Student: Let's start with the two sequences. The target is a TrkA-C domain-containing protein from Thermoanaerobacterium, possibly one domain of a longer chain: MANVDESDDVAKILFEMPVAVGSFVDGKKLKDIEWPHSCLVVGIKRGGKEIIPKGNTKILAGDYIVLLGNEKDVVDIKNNIRKMTEI
The binder is an antibody Fv, heavy variable domain then light, each numbered sequentially from its own first residue: VH: QVQLQESGPGLVKPSETLSLTCTVSGGSMSNHYWTWIRQPPGKGLEWIGYIFSQAYTNYNPSLKSRVTISVDTSKSQFSLKLSSVTAADTAVYYCATQSYDVKSDDNGFDVWGHGTTVTVSS VL: DIQMTQSPSSVSASVGDRVTITCRASQGIDDNLAWYQQKPGKAPKLLIYAADDLASGVPSRFSGSGSGTDFTLTISSLQPEDFATYYCQQMELTSETFGQGTKVEIK

A model of the two together, with the target as the first chain:
Amino acid sequence: MANVDESDDVAKILFEMPVAVGSFVDGKKLKDIEWPHSCLVVGIKRGGKEIIPKGNTKILAGDYIVLLGNEKDVVDIKNNIRKMTEI
Amino acid sequence: QVQLQESGPGLVKPSETLSLTCTVSGGSMSNHYWTWIRQPPGKGLEWIGYIFSQAYTNYNPSLKSRVTISVDTSKSQFSLKLSSVTAADTAVYYCATQSYDVKSDDNGFDVWGHGTTVTVSS
Amino acid sequence: DIQMTQSPSSVSASVGDRVTITCRASQGIDDNLAWYQQKPGKAPKLLIYAADDLASGVPSRFSGSGSGTDFTLTISSLQPEDFATYYCQQMELTSETFGQGTKVEIK
């Protein structure tokens, strides 16, 4: 379960991470990926459109993964996500 | 399962702001797309927009310049403001929700409020 | 935006008839399609999600099929309580859209 704090008192930030061709997540379904507990995948941007993320949603090269996390965790989240989205 | 109830004025004057509140009970506000949908008299359903996790909003492009959706978790409520209304904004307004879960396919809008009629008239 | 086109606009049928309603998306949406039933004066009720998954408490005479752009809701044996308007909805893109509705009238 995601550890993003839903309270009004915690600063939250949206950010996007690009998916490289041939990366680990390229062609994988969201439900088959071990996401950091400190973030939520809230969208996938593809070709000027934004896809609602579901378990069966596949990530493709050239996508941007839209993530929501607590501001204090962003550096750690980005580092973990890069391991999966870069070559 | 959560339960939803709309509230707000049933009559709004042209050029003013329509303001509605949806009260959420019977469950947590976490991991849901808190959504507004409307239906003009005798017409179909029109998605207005949603807010997820107090921060992530998406709005119908045709309404986007006039719409704000917000959440107050301390009151278990989310709200709609639609500015500069005209007669075309007369409709039944529904709040609805769908669960977020990246480990499964979602359920669609499985919980709806009862709807509240808003008339825009002089 | 994805445009959702329902067909037919209305249908008049007898109790016991098989009724088929179609929904066409202007671009591929995989199985990200829901069907709703709405009776006069009531909020819509979810019938089908993920194109073919029956929502809790929905009678088995309702079924959904399709993938990509072409989807079908079938009522295998129409009952008097099935008089309603039916809407499809795409849930692929965040700019969600509904079909224009199909009214089912009992003869």
């Amino acid at each position: 379960m995601a550890n993003v704090d839903e309270s009004d008192d915690v600063a939250k930030i949206l950010f996007e991470m690009p998916v490289a061709v041939g990366s680990f997540v390229d062609g994988k379904k969201l439900k088959d990926i071990e996401w950091p507990h400190s973030c939520l995948v809230v969208g996938i941007k593809r070709g000027g459109k934004e896809i609602i993320p579901k378990g069966n949603t596949k990530i493709l090269a050239g996508d941007y993964i839209v993530l929501l996390g607590n501001e204090k965790d962003v550096v750690d989240i980005k580092n973990n996500i890069r391991k999966m989205t870069e070559i | 399962q959560v339960q939803l109830q709309e509230s707000g004025p049933g009559l709004v004057k042209p050029s003013e702001t329509l303001s509605l509140t949806c009260t959420v009970s019977g469950g947590s506000m976490s991991n849901h797309y808190w959504t507004w949908i409307r239906q003009p008299p005798g017409k179909g359903l029109e998605w207005i927009g949603y807010i997820f996790s107090q921060a992530y909003t998406n709005y119908n492009p045709s309404l986007k310049s006039r719409v704000t959706i917000s959440v107050d978790t301390s009151k278990s409520q989310f709200s709609l403001k639609l500015s500069s209304v005209t007669a075309a904004d007369t409709a039944v307004y529904y709040c609805a929700t769908q669960s977020y879960d990246v480990k499964s396919d979602d359920n669609g809008f499985d919980v709806w409020g009862h709807g509240t009629t808003v008339t825009v008239s002089s | 935006d994805i445009q959702m086109t329902q067909s037919p606009s209305s249908v008049s049928a007898s109790v016991g008839d098989r009724v088929t309603i179609t929904c066409r998306a202007s671009q591929g949406i995989d199985d990200n399609l829901a069907w709703y039933q709405q009776k006069p004066g009531k909020a819509p009720k979810l019938l089908i999600y993920a194109a073919d998954d029956l929502a809790s408490g929905v009678p088995s005479r309702f079924s959904g099929s399709g993938s990509g752009t072409d989807f079908t809701l079938t009522i295998s044996s129409l009952q008097p309580e099935d008089f309603a308007t039916y809407y499809c909805q795409q849930m692929e893109l965040t700019s969600e859209t509904f079909g224009q509705g199909t009214k089912v009238e009992i003869k």
Where does the binder sit?

Tutor: On a mixed surface. In the starting model, CDR-H2 reaches strand residues such as target Leu14, Leu40, Val42 and Glu50, plus acidic target Glu6. CDR-H3 runs past target Leu30, Val41 and the loop at Lys54, Gly55 and Asn56. CDR-L3 lies along target Lys49 to Ile52. These structures, and every binding effect we discuss, are computed rather than measured, and may be mistaken.

Student: H:Lys103 in CDR-H3 sits beside target Lys31 and Gly55 with little contact. Does H:Lys103Tyr do anything to binding at all?

Tutor: Yes, it is predicted to strengthen it, so Tyr103 joins the parent sequence. The new side chain packs on target Lys31 and Trp35 and hydrogen-bonds to the backbone of Trp35. One likely factor is that a positive charge no longer sits near target Lys31.

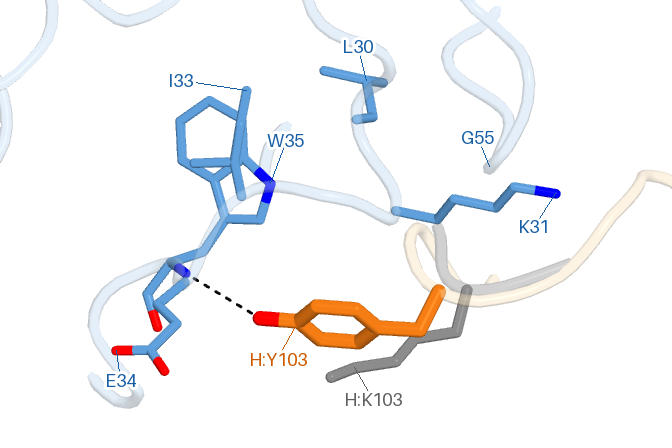
H:Lys103Tyr near target Lys31, Trp35 and Gly55, with the old side chain gray, the new one orange and the target's residues blue. Each close-up shows one of several predicted models, with close polar atoms joined by dashes; the text goes by what most predictions agree on, which may be fewer bonds.

Student: Next come two edits together. H:Val102 in CDR-H3 packs on target Leu30 and Trp35; L:Thr94 in CDR-L3 packs on target Glu50 and Ile52 and pairs with Glu50 backbone to backbone. Could you advise me whether H:Val102Gln with L:Thr94Val weakens or strengthens the grip on the target?

Tutor: Strengthens it, by prediction, and both edits are carried forward. H:Gln102 keeps its packing, adds target Leu40, and hydrogen-bonds to the backbone of Cys39; its own backbone pairs with that of Lys31. L:Val94 keeps the backbone pairing with Glu50. Glutamine can combine packing with polar contacts, which may help, but nothing here separates the two edits.

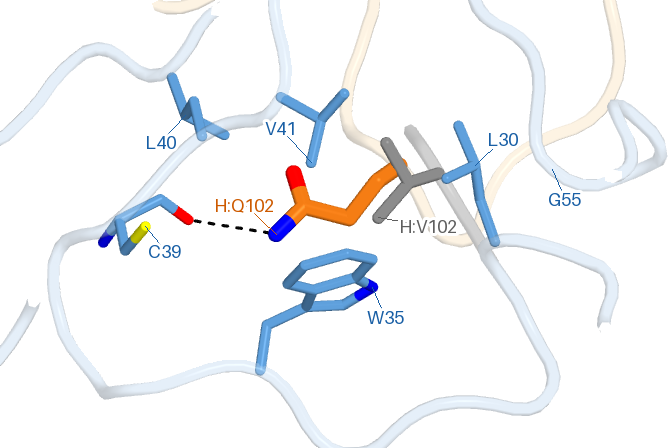
H:Val102Gln near target Leu30, Trp35, Cys39 and Leu40.

Student: H:Ser104 in CDR-H3 pairs with target Gly55, and L:Glu92 in CDR-L3 with target Ile52, both backbone to backbone. What happens to binding when the binder carries H:Ser104Tyr and L:Glu92Tyr?

Tutor: Binding probably stays level, and the parent sequence stands. Both backbone pairings survive, and L:Tyr92 also packs on target Ile51. Presumably the pairings matter more here than the side chains.

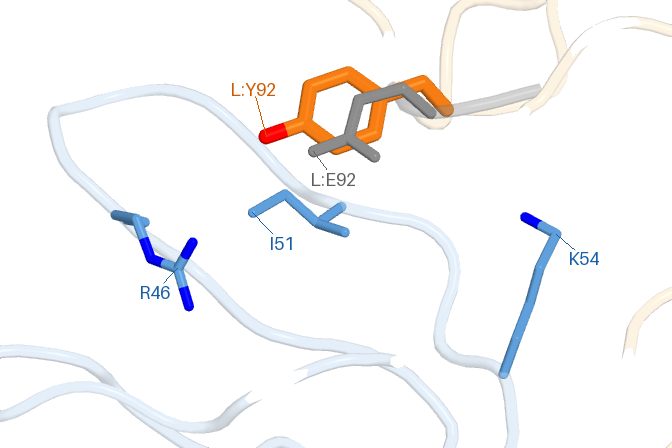
L:Glu92Tyr near target Arg46, Ile51 and Lys54.

Student: H:Asp105 in CDR-H3 hydrogen-bonds to target Asn56. Does H:Asp105Lys change binding at all?

Tutor: Not really; it's predicted neutral, and the edit is dropped. H:Lys105 makes no steady contact with the target, and L:Gln27 loses its hydrogen bond to target Lys49. The contacts don't explain why those losses cost nothing.

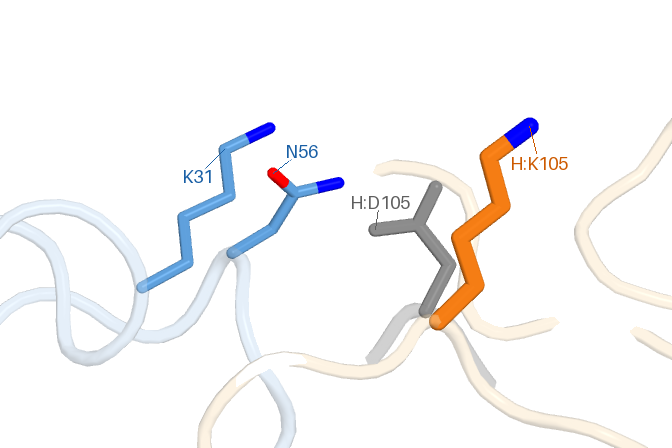
H:Asp105Lys near target Lys31 and Asn56.

Student: H:Asn31 in CDR-H1 and H:Asp101 in CDR-H3 each come close to target Leu40 without settling on it. Would H:Asn31Trp plus H:Asp101Leu weaken or strengthen the grip?

Tutor: Weaken it, the predictions say, so neither edit is kept. H:Trp31 does pack on target Val4, Glu6 and Leu40, but H:Leu101 finds no steady contact. Meanwhile H:Tyr100 loses target Pro53, and H:Gln102 loses Leu30 and Trp35. The bulky tryptophan may disturb its neighbours, though the pair can't be untangled.

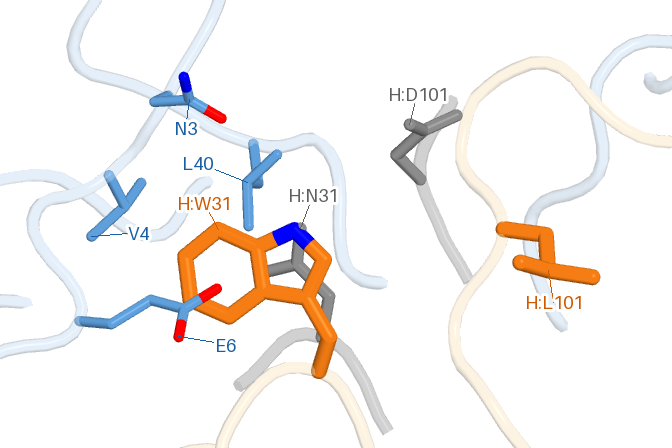
H:Asn31Trp and H:Asp101Leu near target Val4, Glu6 and Leu40.

Student: H:Asp101 still only skirts target Leu40, and H:Asp105 still bonds to target Asn56. What happens to binding with H:Asp101Glu and H:Asp105Trp?

Tutor: Binding probably deteriorates, and by a large margin; the parent sequence is unchanged. H:Trp105 gains packing on target Leu30, Lys31, Pro53, Lys54 and Gly55. Yet H:Tyr100 loses its packing on Val41 and Pro53, and H:Gln102 loses Leu30. A large aromatic may crowd the loop, but H:Asp101Glu could share the blame.

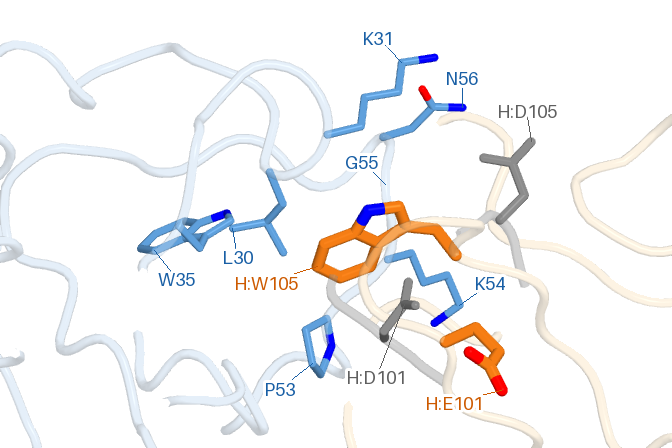
H:Asp101Glu and H:Asp105Trp near target Leu30, Lys31, Pro53, Lys54 and Gly55.

Student: H:Ser30 in CDR-H1 packs on target Glu6, and the backbone of L:Met91 in CDR-L3 hydrogen-bonds to target Lys54. Do H:Ser30Arg and L:Met91Trp do anything?

Tutor: Not much; the pair is predicted neutral and not adopted. H:Arg30 spreads over target Val4, Asp5 and Glu6, where its positive charge should be welcome. L:Trp91 packs on Ile52 but gives up the bond to Lys54. Gains and losses may cancel, but that is a guess.

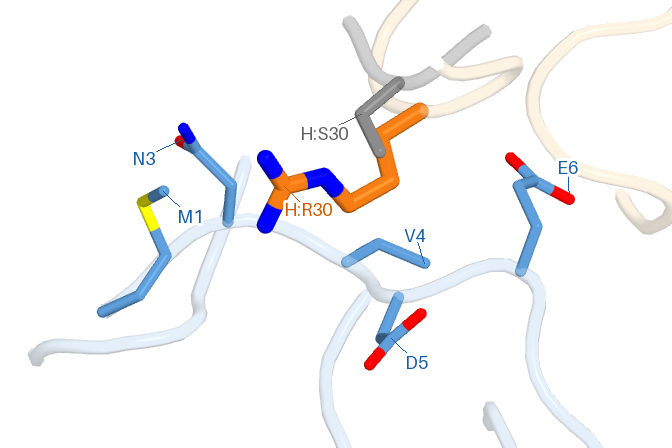
H:Ser30Arg near target Val4, Asp5 and Glu6.

Student: Back to H:Tyr103, now packed on target Lys31 and Trp35 and bonded to the Trp35 backbone. Nearby, H:Asp106 in CDR-H3 packs on target Lys54. Do H:Tyr103Phe and H:Asp106Ser weaken or strengthen the grip?

Tutor: Neither; the predicted grip is essentially unchanged, and so is the parent sequence. H:Phe103 keeps the packing, adds target Met1 and loses the hydrogen bond. H:Ser106 hardly meets Lys54, though H:Asn107 now packs there. The tyrosine's hydroxyl seems dispensable.

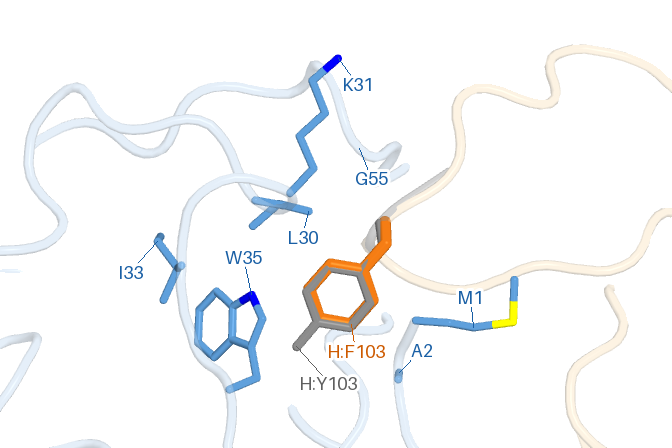
H:Tyr103Phe near target Met1, Lys31 and Trp35.

Student: H:Ala55 in CDR-H2 is near target Leu14 and Leu68 but too small to fill much space. L:Glu96 in CDR-L3 packs on target Ile52. What happens with H:Ala55Ile and L:Glu96Gln?

Tutor: Binding probably improves, and both edits enter the parent sequence. H:Ile55 packs on target Lys12, Ile13, Leu14 and Leu68, while L:Gln96 stays on Ile52. H:Gln54 also gains a hydrogen bond to Asp8, although H:Gln102 loses Leu30 and its bond to Cys39. A larger greasy side chain suits this greasy patch, but the credit formally belongs to the pair.

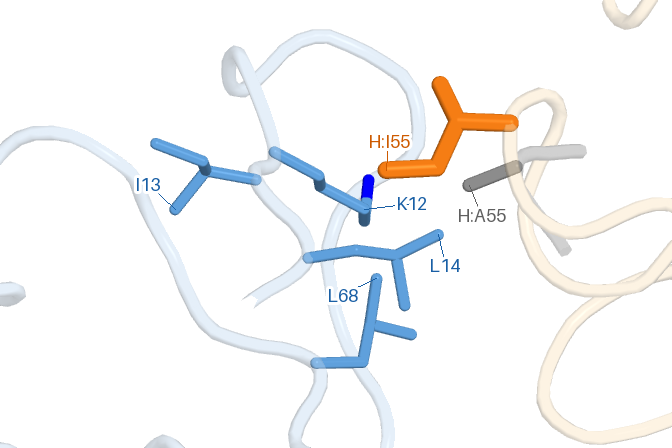
H:Ala55Ile near target Lys12, Ile13, Leu14 and Leu68.

Student: H:Tyr103 again, with the same contacts to target Lys31 and Trp35. Does H:Tyr103Asn, alone, do anything to binding?

Tutor: Not really; it's predicted neutral, so tyrosine stays. H:Asn103 makes only glancing contact with target Met1, Leu30, Lys31 and Gly55. So the aromatic contacts don't look essential, which fits the idea that losing the original lysine's charge mattered.

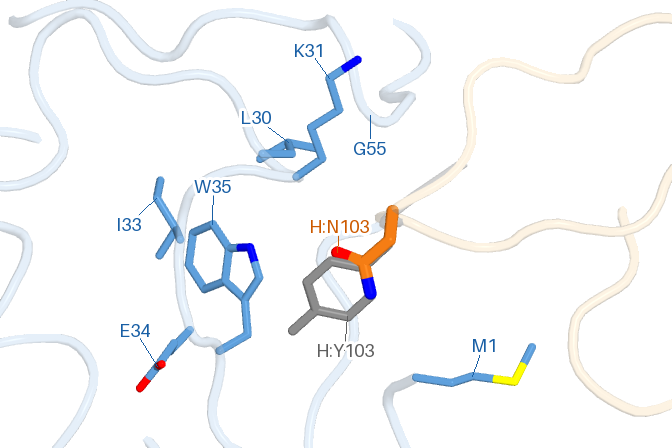
H:Tyr103Asn near target Leu30, Lys31, Trp35 and Gly55.

Student: H:Tyr100 in CDR-H3 packs on target Val41 and Pro53 and hydrogen-bonds to the Val41 backbone. If H:Tyr100Arg comes with H:Tyr103Phe, is the grip weaker or stronger?

Tutor: Weaker, according to the predictions, and both edits are set aside. H:Arg100 keeps the hydrogen bond but loses the packing. H:Phe103 holds Lys31 but not Trp35, and H:Asp105 loses a salt bridge with Lys31. Swapping an aromatic for a charge at 100 is a plausible cause, though the edits came together.

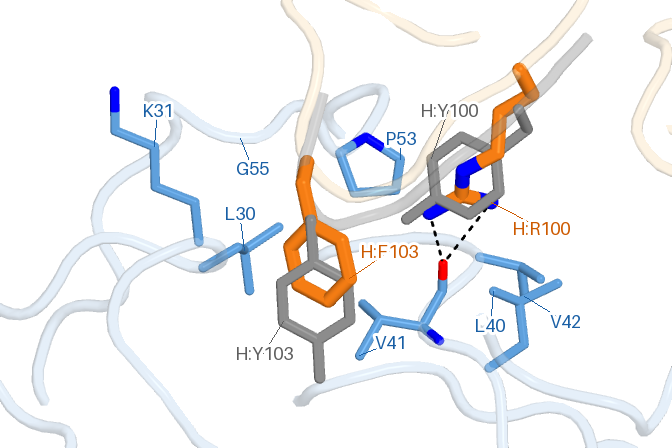
H:Tyr100Arg and H:Tyr103Phe near target Lys31, Val41 and Pro53.

Student: Same position, different charge: H:Tyr100Lys, alongside L:Val94Arg. L:Val94 pairs with the backbone of target Glu50 and packs on Glu50 and Ile52. What happens to binding?

Tutor: It probably deteriorates badly, and the parent sequence stays put. H:Lys100 loses the Val41 hydrogen bond and all firm packing, and now lies near target Lys54, a like charge. L:Arg94 keeps its contacts and even adds a salt bridge with Glu50. That points towards position 100, without proving it.

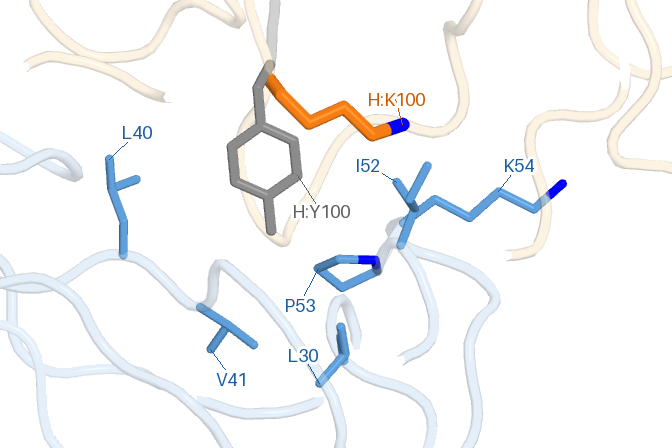
H:Tyr100Lys near target Val41, Pro53 and Lys54.

Student: H:Ser28 in CDR-H1 has no steady contact with the target. Does H:Ser28Ile do anything?

Tutor: Nothing much, the predictions suggest, and serine remains. H:Ile28 packs on target Glu6, but a greasy side chain probably gains little from an acidic partner.

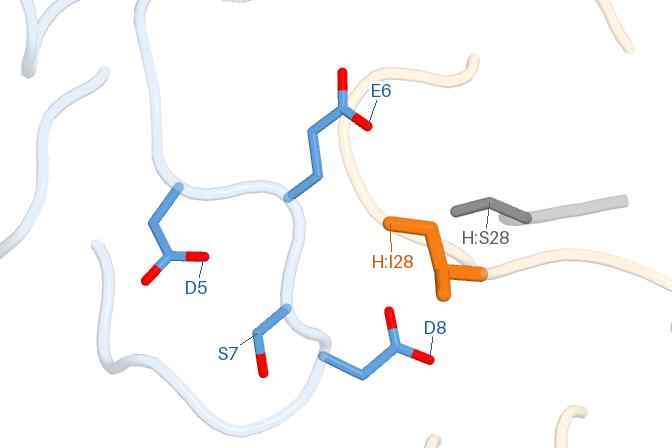
H:Ser28Ile near target Asp5, Glu6 and Asp8.

Student: L:Leu93 in CDR-L3 packs on target Lys49 and Ile51. Does L:Leu93Ile weaken or strengthen the grip?

Tutor: Neither, by prediction, and leucine stays. L:Ile93 keeps Lys49 but loses Ile51, and H:Gln54 loses its bond to Asp8. The two side chains are alike in size and greasiness, so a small effect is unsurprising.

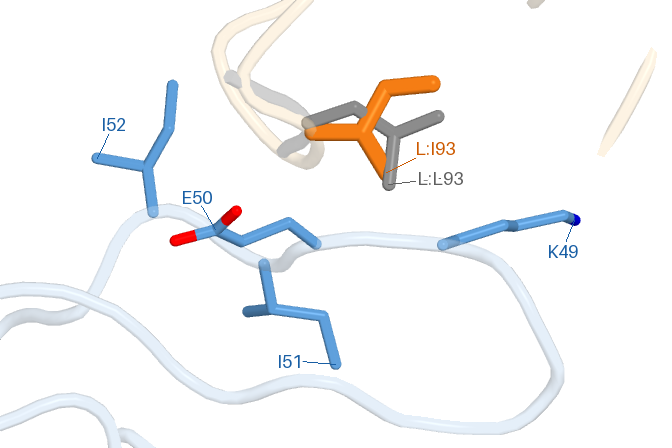
L:Leu93Ile near target Lys49 and Ile51.

Student: H:Tyr56 in CDR-H2 packs on target Leu14, Val42 and Val66 and hydrogen-bonds to Glu50. What happens with H:Tyr56Leu?

Tutor: Binding probably stays level; the edit isn't carried forward. H:Leu56 still packs on Leu14 and Val42 but loses Val66 and the bond to Glu50. The retained greasy contact may be enough.

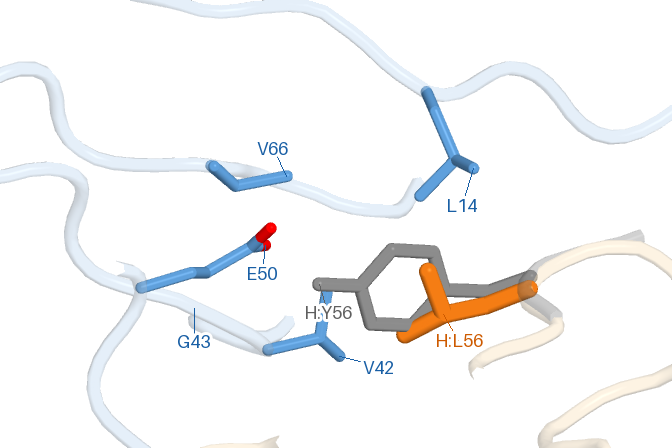
H:Tyr56Leu near target Leu14, Val42, Glu50 and Val66.

Student: In the current parent sequence, H:Asp105 forms a salt bridge with target Lys31 and hydrogen-bonds to the backbone of Gly55 and Asn56. Does H:Asp105Asn matter?

Tutor: Apparently not; it's predicted neutral, and aspartate stays. H:Asn105 loses the salt bridge but still hydrogen-bonds to Asn56. A small polar side chain seems adequate, with or without the charge.

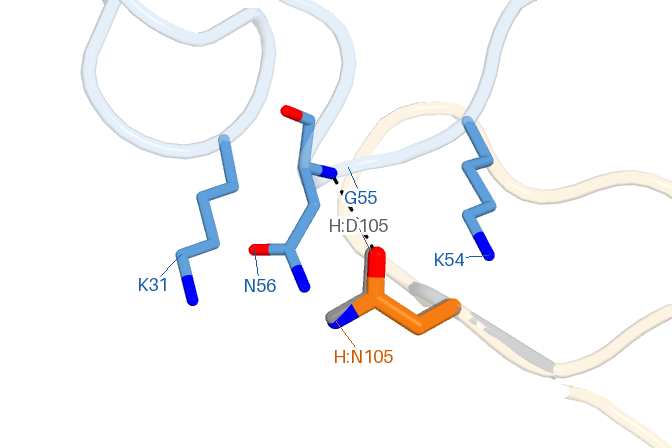
H:Asp105Asn near target Lys31, Gly55 and Asn56.

Student: H:Asn58 in CDR-H2 only grazes target Glu50. Would H:Asn58His tighten or loosen the grip?

Tutor: Neither; the modelled grip holds steady, and asparagine is retained. H:His58 does hydrogen-bond to Glu50, but one added polar contact evidently isn't predicted to shift binding.

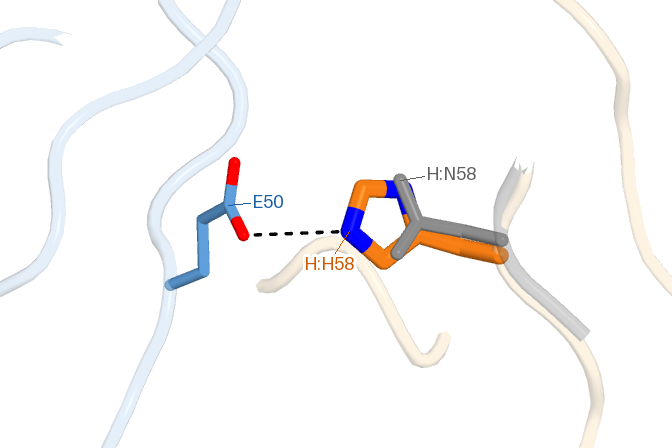
H:Asn58His near target Glu50.

Student: Lastly, L:Gln27 in CDR-L1 hydrogen-bonds to target Lys49, and L:Leu93 packs on Lys49 and Ile51. What happens with L:Gln27Leu and L:Leu93Ile together?

Tutor: Binding probably stays level, so neither is adopted. L:Leu27 hardly meets Lys49, and L:Ile93 packs on Lys49 alone. The hydrogen bond from Gln27 looks expendable.

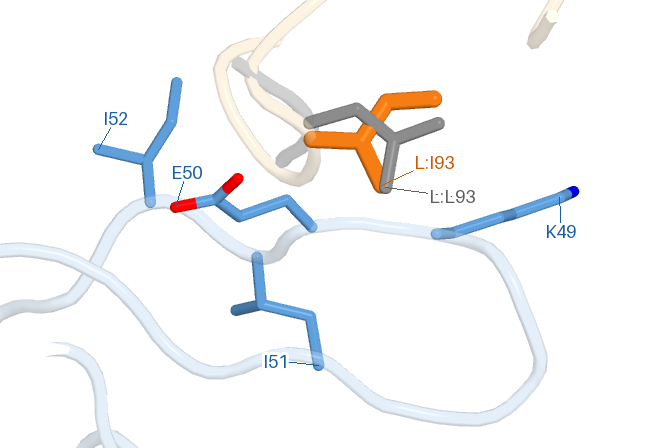
L:Leu93Ile near target Lys49 and Ile51.

Student: So which design finishes as the best?

Tutor: The parent sequence carrying H:Lys103Tyr, H:Val102Gln, L:Thr94Val, H:Ala55Ile and L:Glu96Gln. It is predicted to bind far better than the start: VH: QVQLQESGPGLVKPSETLSLTCTVSGGSMSNHYWTWIRQPPGKGLEWIGYIFSQIYTNYNPSLKSRVTISVDTSKSQFSLKLSSVTAADTAVYYCATQSYDQYSDDNGFDVWGHGTTVTVSS VL: DIQMTQSPSSVSASVGDRVTITCRASQGIDDNLAWYQQKPGKAPKLLIYAADDLASGVPSRFSGSGSGTDFTLTISSLQPEDFATYYCQQMELVSQTFGQGTKVEIK

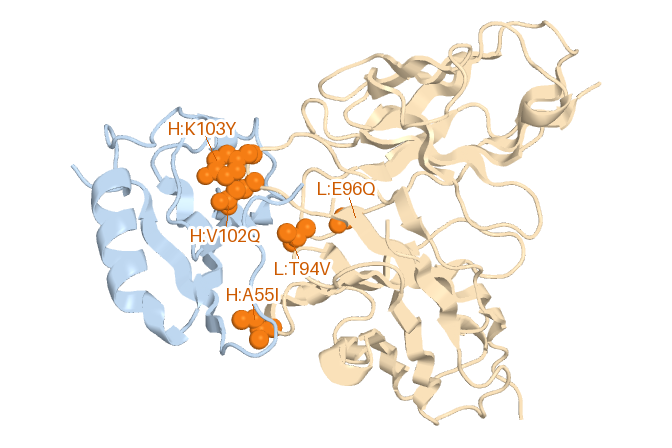
The whole final complex, with the target pale blue, the binder pale orange and the side chains that differ from the start as orange spheres.

Student: What does this target want from a binder, then?

Tutor: The predictions favor a greasy CDR-H2: isoleucine at H:55 against target Leu14 and Leu68, though it was tested only with L:Glu96Gln, and tyrosine or leucine at H:56. In CDR-H3, keep tyrosine at H:100 against target Val41 and Pro53; both variants with a positive charge there fare worse, though each carried a second edit. Glutamine at H:102 looks useful, with its credit shared with L:Thr94Val. At H:103, avoid lysine beside target Lys31; tyrosine, phenylalanine and asparagine all seem tolerable. H:105 accepts aspartate, asparagine or even lysine, but tryptophan is risky. In CDR-L3, keep the backbone pairing with target Glu50 and Ile52, and a greasy residue at L:93. Above all, don't count contacts: several edits add them without any predicted gain.